A helix on KLLA0A07777p, a protein from the yeast Kluyveromyces, displayed an isoleucine among acidic neighbours, and this was the centre of the site for a designed nanobody. Every structure and outcome here was computed, and no binding was measured in the laboratory.

The target, possibly one domain of the protein, was: MTVPENVLTTHQRVIQSCVLYNIVPRSIARAWEPQHLLWKGKLIVDELLHLDGSNQSTMMQPSLYRFRFVSDKEDGVDKEDINSDERLFCETQVISNLKELHTVLQRREKWYQIAMLCEGQHRHQIALELQIKDAYQMQLFEDIILRIRDEYEIFQEMYDGY

The starting nanobody was: QVQLVESGGGLVQAGGSLRLSCAASGSIFSLKPSGWYRQAPGKERELVAAISASRGYRYYADSVKGRFTISRDNAKNTVYLQMNSLKPEDTAVYYCAARDSSTSTRYWGQGTQVTVSS

In silico complex, binder last:
């Protein structure tokens, strides 16, 4: 297990009713080959703080973010912290700026393309289709993404040294 | 050509409050982030507070968190900085700034002096 060094989770937001599908390439015209459901559960938006070392600058930095997909309850038994490794299905890279946010998450009409880390490799990513099946939960997620984008825009546009 | 005009600075005792205003000659604040910088003598200019174009995110320097509040009135094309619990170290020239939506140029106001006496 690799523990992220020098980061602290400061806030977590939970989005219910999330589903992941594989993305079928558009060059394949197969009306009879549907997308495959890969996972159904909760999306956790982690807000992370990069902890400063003793020799680092005193410059302000934006929050870091990571999206995780975790399982719902097992067979009708409510248990387990959402932070349990056993519940984790997949996660994104840590996002630290506007370019990385766009790389990880791209809006399509009614769904999001999201880039997930492959198991065991931090540089290899696959794109999945994220759907949020409840309109209220979808609005919550969109509000979170807008806030993250706004934060990174300010650091990019206004903060000298970023 | 957009002009930014600051007002509301002055002399105030420690613990007091001031409200700075920055009026723009056009509708620029809803398109790009804007904010307030300050520069004290002998120090580098620092970003004090900023507000996103959507107003969905507000940034504050650690030294002013909990004391200063940035806001914007889109109908008046005006950005505000409410400064409460002022300290002598808040003494500086405060500058309003905004980004130009068509270029990457940052527009600056002329600055307004804030002096906090002990």
């Amino acid at each position: 297990m690799t523990v992220p060094e020098n980061v602290l989770t400061t806030h977590q937001r939970v989005i219910q009713s999330c589903v992941l599908y594989n993305i079928v390439p558009r060059s394949i015209a197969r009306a009879w080959e549907p997308q495959h459901l890969l996972w159904k559960g909760k999306l956790i938006v982690d807000e992370l703080l990069h902890l400063d070392g003793s020799n680092q600058s005193t410059m302000m930095q934006p929050s870091l973010y990571r999206f995780r997909f975790v399982s719902d309850k097992e067979d009708g038994v409510d248990k387990e912290d959402i932070n349990s490794d056993e519940r984790l299905f997949c996660e994104t890279q840590v996002i630290s700026n506007l370019k990385e946010l766009h790389t990880v998450l791209q809006r399509r009409e009614k769904w999001y393309q999201i880039a997930m880390l492959c198991e065991g490799q931090h540089r290899h990513q696959i794109a999945l289709e994220l759907q949020i099946k409840d309109a209220y939960q979808m609005q919550l997620f969109e509000d979170i993404i807008l806030r993250i984008r706004d934060e990174y825009e300010i650091f990019q546009e206004m903060y000298d040294g970023y | 050509q957009v002009q930014l005009v600051e007002s509301g600075g002055g002399l105030v005792q420690a613990g007091g409050s001031l409200r700075l205003s920055c009026a723009a000659s056009g509708s620029i604040f809803s398109l790009k982030p804007s904010g307030w910088y300050r520069q004290a003598p002998g120090k580098e200019r620092e970003l004090v507070a900023a507000i996103s174009a959507s107003r969905g995110y507000r940034y504050y320097a650690d030294s002013v968190k909990g004391r200063f509040t940035i806001s914007r009135d889109n109908a008046k094309n005006t950005v505000y900085l409410q400064m409460n619990s002022l300290k002598p170290e808040d003494t500086a020239v405060y500058y309003c700034a905004a980004r130009d939506s068509s270029t990457s140029t940052r527009y600056w106001g002329q600055g307004t002096q804030v002096t906090v006496s002990s």

Numbering ran sequentially along each chain, not by an antibody convention. On the target, that isoleucine was Ile154, with Phe155, Met158 and Tyr159 extending a hydrophobic patch bordered by Asp150, Glu151, Glu153, Glu157 and Asp160. The nanobody met this surface with all three CDR loops and part of its framework. Each variant was compared with the parent sequence, meaning the best design up to that point.

## Variant Y59F

The mutation Y59F removed the hydroxyl from a CDR2 tyrosine that rested against the target's Met60, Ile154, Phe155 and Tyr159. The variant ranked higher and became the parent sequence. Phenylalanine kept the same partners, so the contacts alone did not explain the gain. Perhaps this greasy patch suited a ring with no polar group to bury.

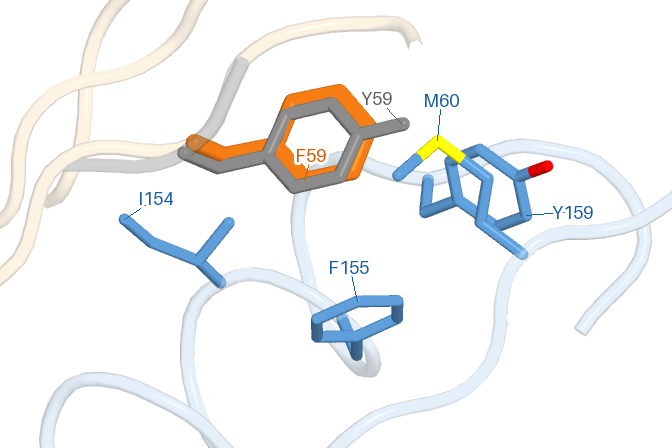
Y59F beside the target's Met60, Ile154, Phe155 and Tyr159, with the old side chain gray, the new one orange and target residues blue. Throughout, dashed lines are the polar contacts of just the one model drawn; the discussion ignores those that don't recur across predictions.

## Variant Y57V

Nearby in CDR2, Tyr57 lay across the target's Arg147, Asp150, Glu151 and Ile154. With Y57V, the design ranked lower. Valine reached only Asp150 and Ile154, while the binder's Ala50 lost touch with Ile154 and its Phe59 with Tyr159. The tyrosine probably helped seat its neighbours as well as covering the helix.

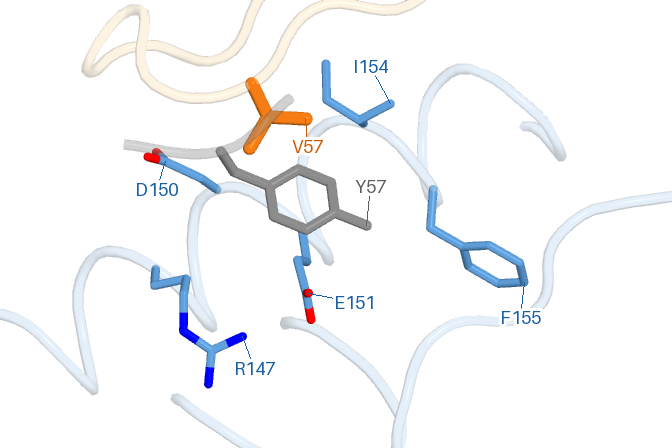
Y57V with the target's Arg147, Asp150, Glu151, Ile154 and Phe155.

## Variant S52D

S52D put a negative charge in CDR2, where Ser52 hydrogen-bonded to the target's Asp150 and nestled against Ile154. It ranked far lower, and no reliable complex was predicted. A likely cause was the exchange of a hydrogen-bond donor for a carboxylate that would repel Asp150.

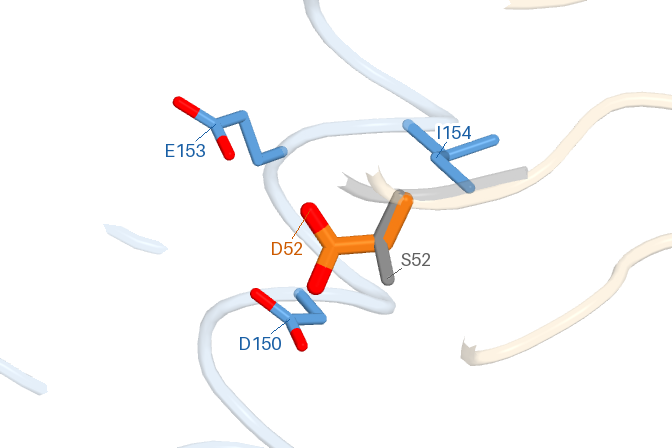
S52D, overlaid on the parent's pose, near the target's Asp150, Glu153 and Ile154.

## Variant P33E

In CDR1, Pro33 sat against the target's Glu153, Ile154 and Met158. Replacing it, in P33E, sent the design far lower in the ranking and left its placement uncertain. Glutamate would have brought charge to hydrophobic residues ringed by acids, and the loop may also have missed proline's rigidity.

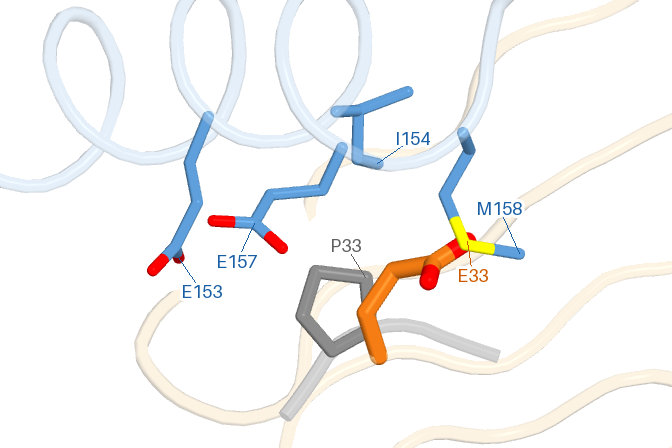
P33E, overlaid on the parent's pose, with the target's Glu153, Ile154, Glu157 and Met158.

## Variant S52K

S52K tried a positive charge in place of the serine that touched the target's Asp150 and Ile154. This too ranked far lower, without a dependable binding arrangement. Since both charges fared badly, the position probably called for something small and neutral, with too little room for lysine.

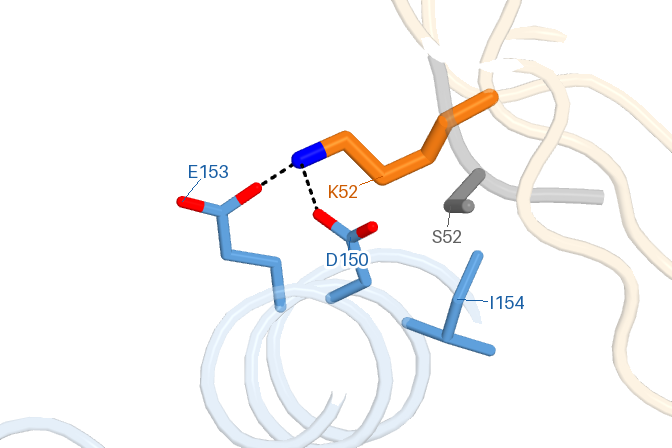
S52K near the target's Asp150, Glu153 and Ile154.

## Variant R106D

Arg106 in CDR3 formed a salt bridge with the target's Asp160, and R106D reversed its charge. The result ranked far lower, with no convincing placement on the target. An attraction had presumably become a repulsion at this acidic edge of the site.

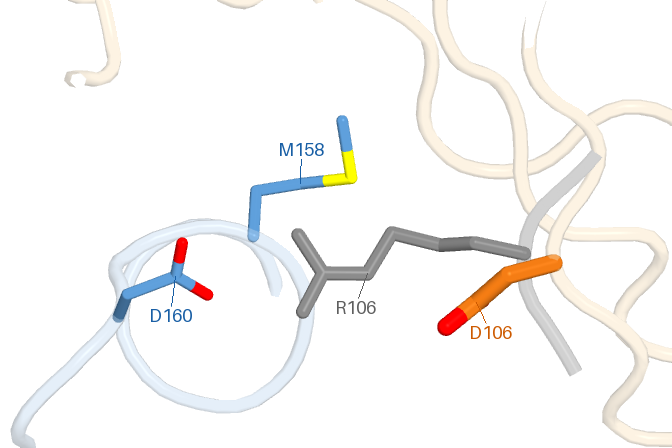
R106D, overlaid on the parent's pose, near the target's Met158 and Asp160.

## Variant S34A

S34A took the hydroxyl off a CDR1 serine that only grazed the target's Met158. The variant ranked lower. Alanine grazed Met158 in the same way, leaving the drop unexplained by contacts. The hydroxyl may have supported the nanobody's own structure.

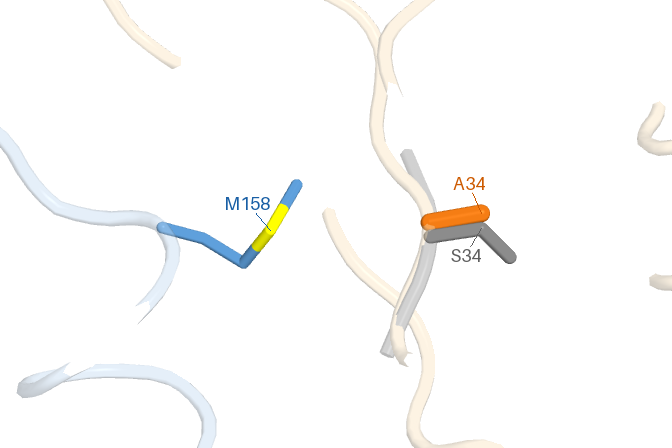
S34A beside the target's Met158.

## Variant G35P

The next CDR1 residue, Gly35, also just brushed the target's Met158. G35P ranked far lower, and the prediction settled on no trustworthy pose. Proline adds bulk and constrains the backbone, either of which could have disturbed the surface receiving that methionine.

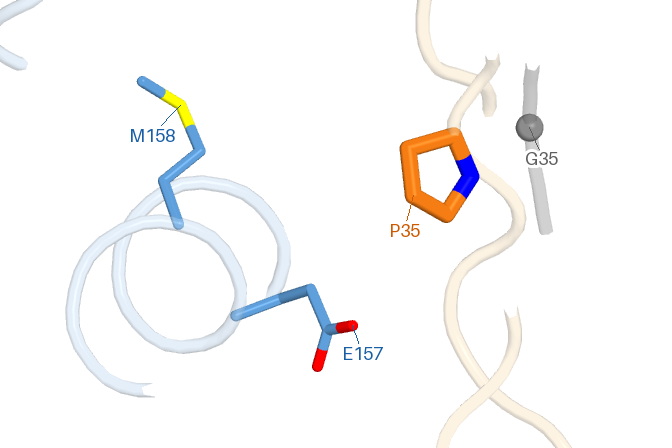
G35P near the target's Glu157 and Met158.

## Variant F59M

F59M put a flexible chain in place of the ring that met the target's Met60, Ile154, Phe155 and Tyr159. It ranked lower than the parent sequence. Methionine picked up Glu151 but gave up Tyr159. Elsewhere, the binder's Asp62 left Met60 and its Pro33 reached Glu157. A flat aromatic ring seemed to fit the patch better than hydrophobicity alone.

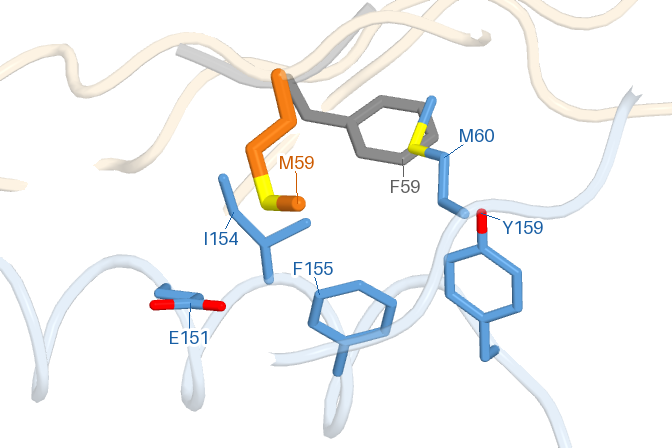
F59M among the target's Met60, Glu151, Ile154, Phe155 and Tyr159.

## Variant S34F

With S34F, a large ring replaced the serine at the fringe of the target's Met158. The design fell far lower in rank and had no credible docked position. Slight contact with the target did not necessarily mean free space, and the ring may have crowded the nanobody itself.

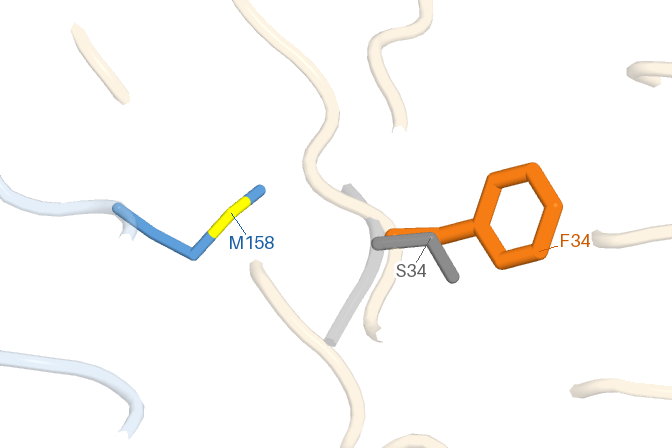
S34F, overlaid on the parent's pose, near the target's Met158.

## Variant S54I

Ser54 in CDR2 gave a hydrogen bond to the target's Asp150. The mutation S54I ranked far lower. Isoleucine found no consistent partner, and the binder's Ser52 also lost its bond to Asp150. The binder's Arg55 gained a salt bridge to Asp150 and contact with Leu146, and its Pro33 touched Glu157, but these did not compensate. The serines probably worked together around the aspartate.

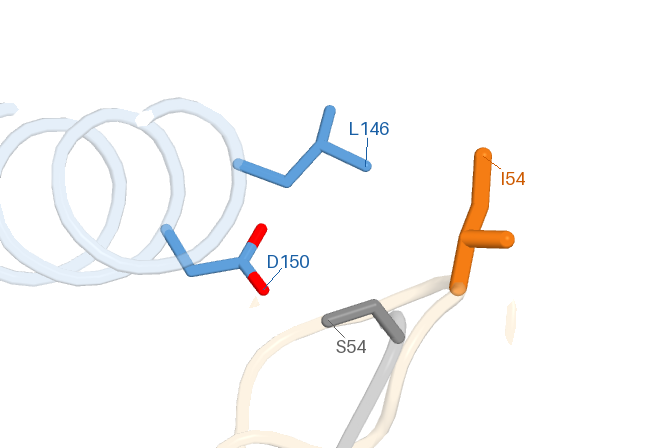
S54I with the target's Leu146 and Asp150.

## Variant Y57F

Y57F removed only the hydroxyl from the tyrosine spanning the target's Arg147, Asp150, Glu151 and Ile154. It ranked far lower, yielding no reliable complex. The change that had helped at position 59 thus hurt here, perhaps because these mostly charged surroundings favored a polar tip, although no specific hydrogen bond had been identified for it.

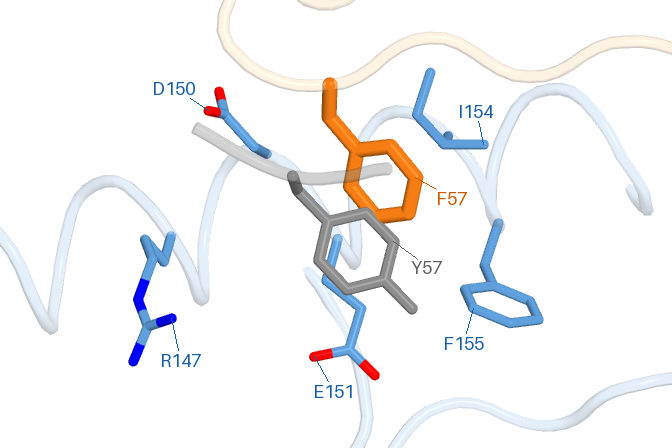
Y57F with the target's Arg147, Asp150, Glu151, Ile154 and Phe155.

## Variant S34Q

S34Q offered a longer polar side chain where serine skimmed the target's Met158. The ranking came out far lower. Glutamine still only skimmed Met158, so the contacts gave no explanation. Taken with alanine and phenylalanine, it suggested that small size mattered most here, with serine's hydroxyl adding something further.

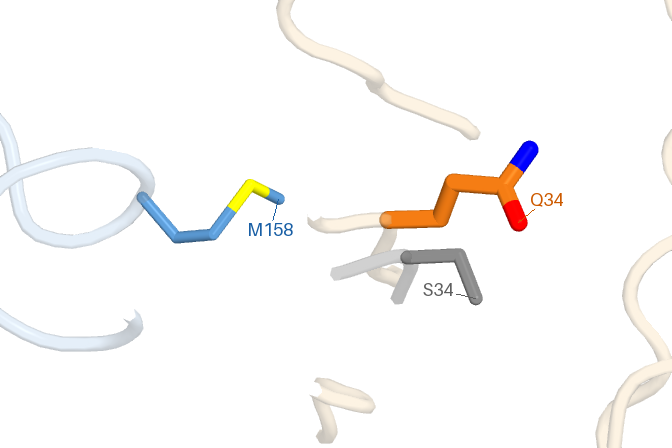
S34Q beside the target's Met158.

## Variant G35Y

G35Y placed a bulky aromatic residue at the glycine lying just within reach of the target's Met158. This variant ranked far lower, and its position on the target was unresolved. As with proline, the side chain may have filled space that the methionine needed.

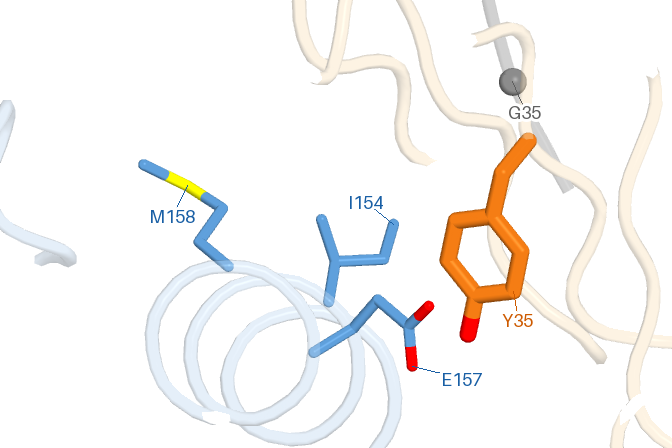
G35Y near the target's Ile154, Glu157 and Met158.

## Variant G56S

Gly56 in CDR2 made only glancing contact with the target's Arg147 and Asp150. G56S ranked higher and was carried forward, with Y59F, as the parent sequence. The new serine hydrogen-bonded to Asp150 and leaned on Leu146, which the binder's Ser54 now touched as well. Another small donor probably completed the cluster of hydroxyls around the aspartate.

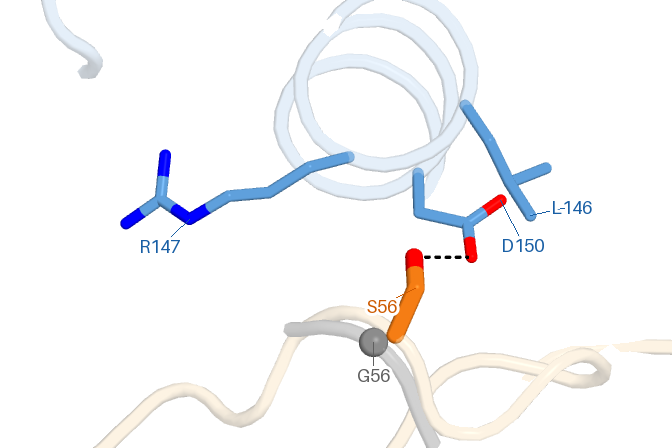
G56S with the target's Leu146, Arg147 and Asp150.

## Variant S56L

S56L exchanged that serine, with its bond to the target's Asp150 and contact with Leu146, for a hydrophobic residue. It ranked far lower, and no well-defined complex emerged. Losing the hydrogen bond was unlikely to be the whole story, since glycine had lacked it too. Leucine was probably too large for the turn.

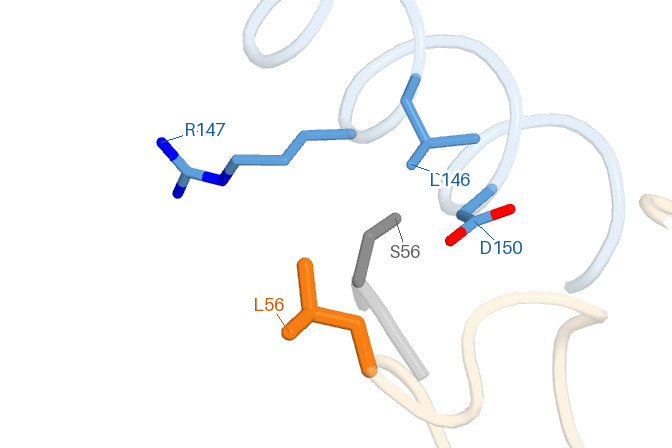
S56L near the target's Leu146, Arg147 and Asp150.

## Variant Y57L

In Y57L, leucine replaced the tyrosine covering the target's Arg147, Asp150, Glu151 and Ile154. The design ranked far lower. Leucine retained only Asp150 and Ile154, and the nanobody shifted. Its Pro33 came away from Glu153, Ile154 and Met158, while its Ser34, Tyr37 and Leu47 gained contacts with Glu157. Tyrosine's reach apparently helped hold the whole binder in register.

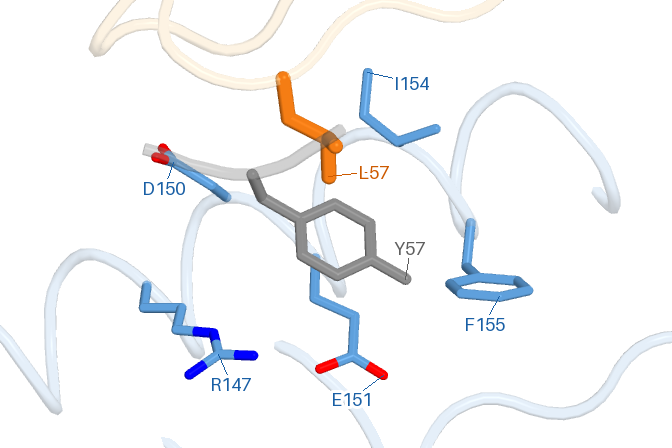
Y57L with the target's Arg147, Asp150, Glu151, Ile154 and Phe155.

## Variant Y57T

Y57T tested a short side chain with a hydroxyl in place of the same tyrosine, which stretched from the target's Ile154 to Arg147. Far lower was again where it ranked. Threonine hydrogen-bonded to Asp150 and touched Ile154, but lost Arg147 and Glu151. The nanobody moved, its Pro33 losing the same partners and its Ser34 and Tyr37 bonding to Glu157. Across the substitutions here, neither a ring nor a hydroxyl sufficed alone, suggesting that tyrosine's combination mattered.

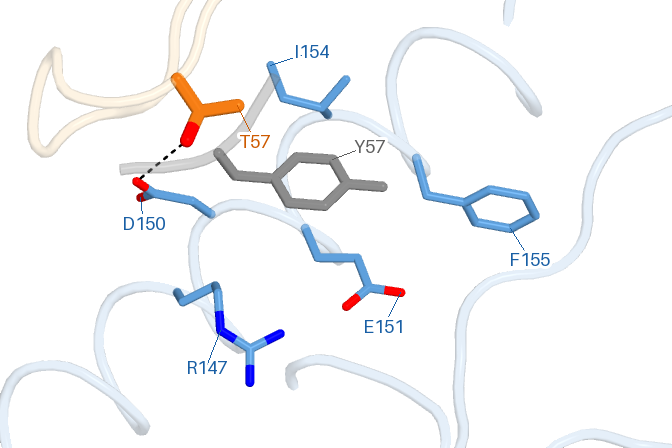
Y57T with the target's Arg147, Asp150, Glu151, Ile154 and Phe155.

## The design and its target

The best design was Y59F/G56S, which ranked far higher than the start and had a confidently predicted interface.

Its sequence was: QVQLVESGGGLVQAGGSLRLSCAASGSIFSLKPSGWYRQAPGKERELVAAISASRSYRFYADSVKGRFTISRDNAKNTVYLQMNSLKPEDTAVYYCAARDSSTSTRYWGQGTQVTVSS

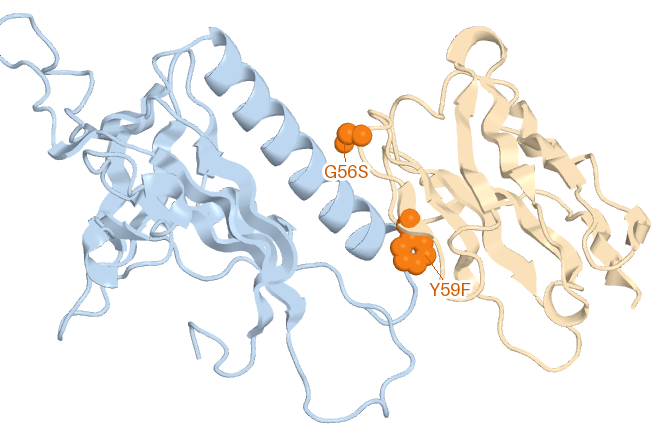
The final complex, with the target pale blue, the binder pale orange and the side chains that differ from the start as orange spheres.

The predictions favored small hydrogen-bond donors around the target's Asp150, supplied by the binder's Ser52, Ser54 and Ser56. They favored tyrosine at binder position 57, lying along the charged part of the helix, and phenylalanine at 59, against the target's Met60, Ile154, Phe155 and Tyr159. The binder's Pro33 and Ala50 covered Ile154 and Met158, and its framework Tyr37 and Leu47 also enclosed the methionine, though of these only Pro33 was varied.

At the acidic rim, the modelled complex paired the binder's Lys32 with Glu153, Arg99 with Glu157 and Arg106 with Asp160, with only the last tested by mutation. The changes predicted to weaken binding were acids at binder positions 33, 52 or 106, bulky residues at the CDR2 serines even when positively charged, and any tested replacement of Tyr57. Ser34 and Gly35 were also best left as they were, however little of the target they touched.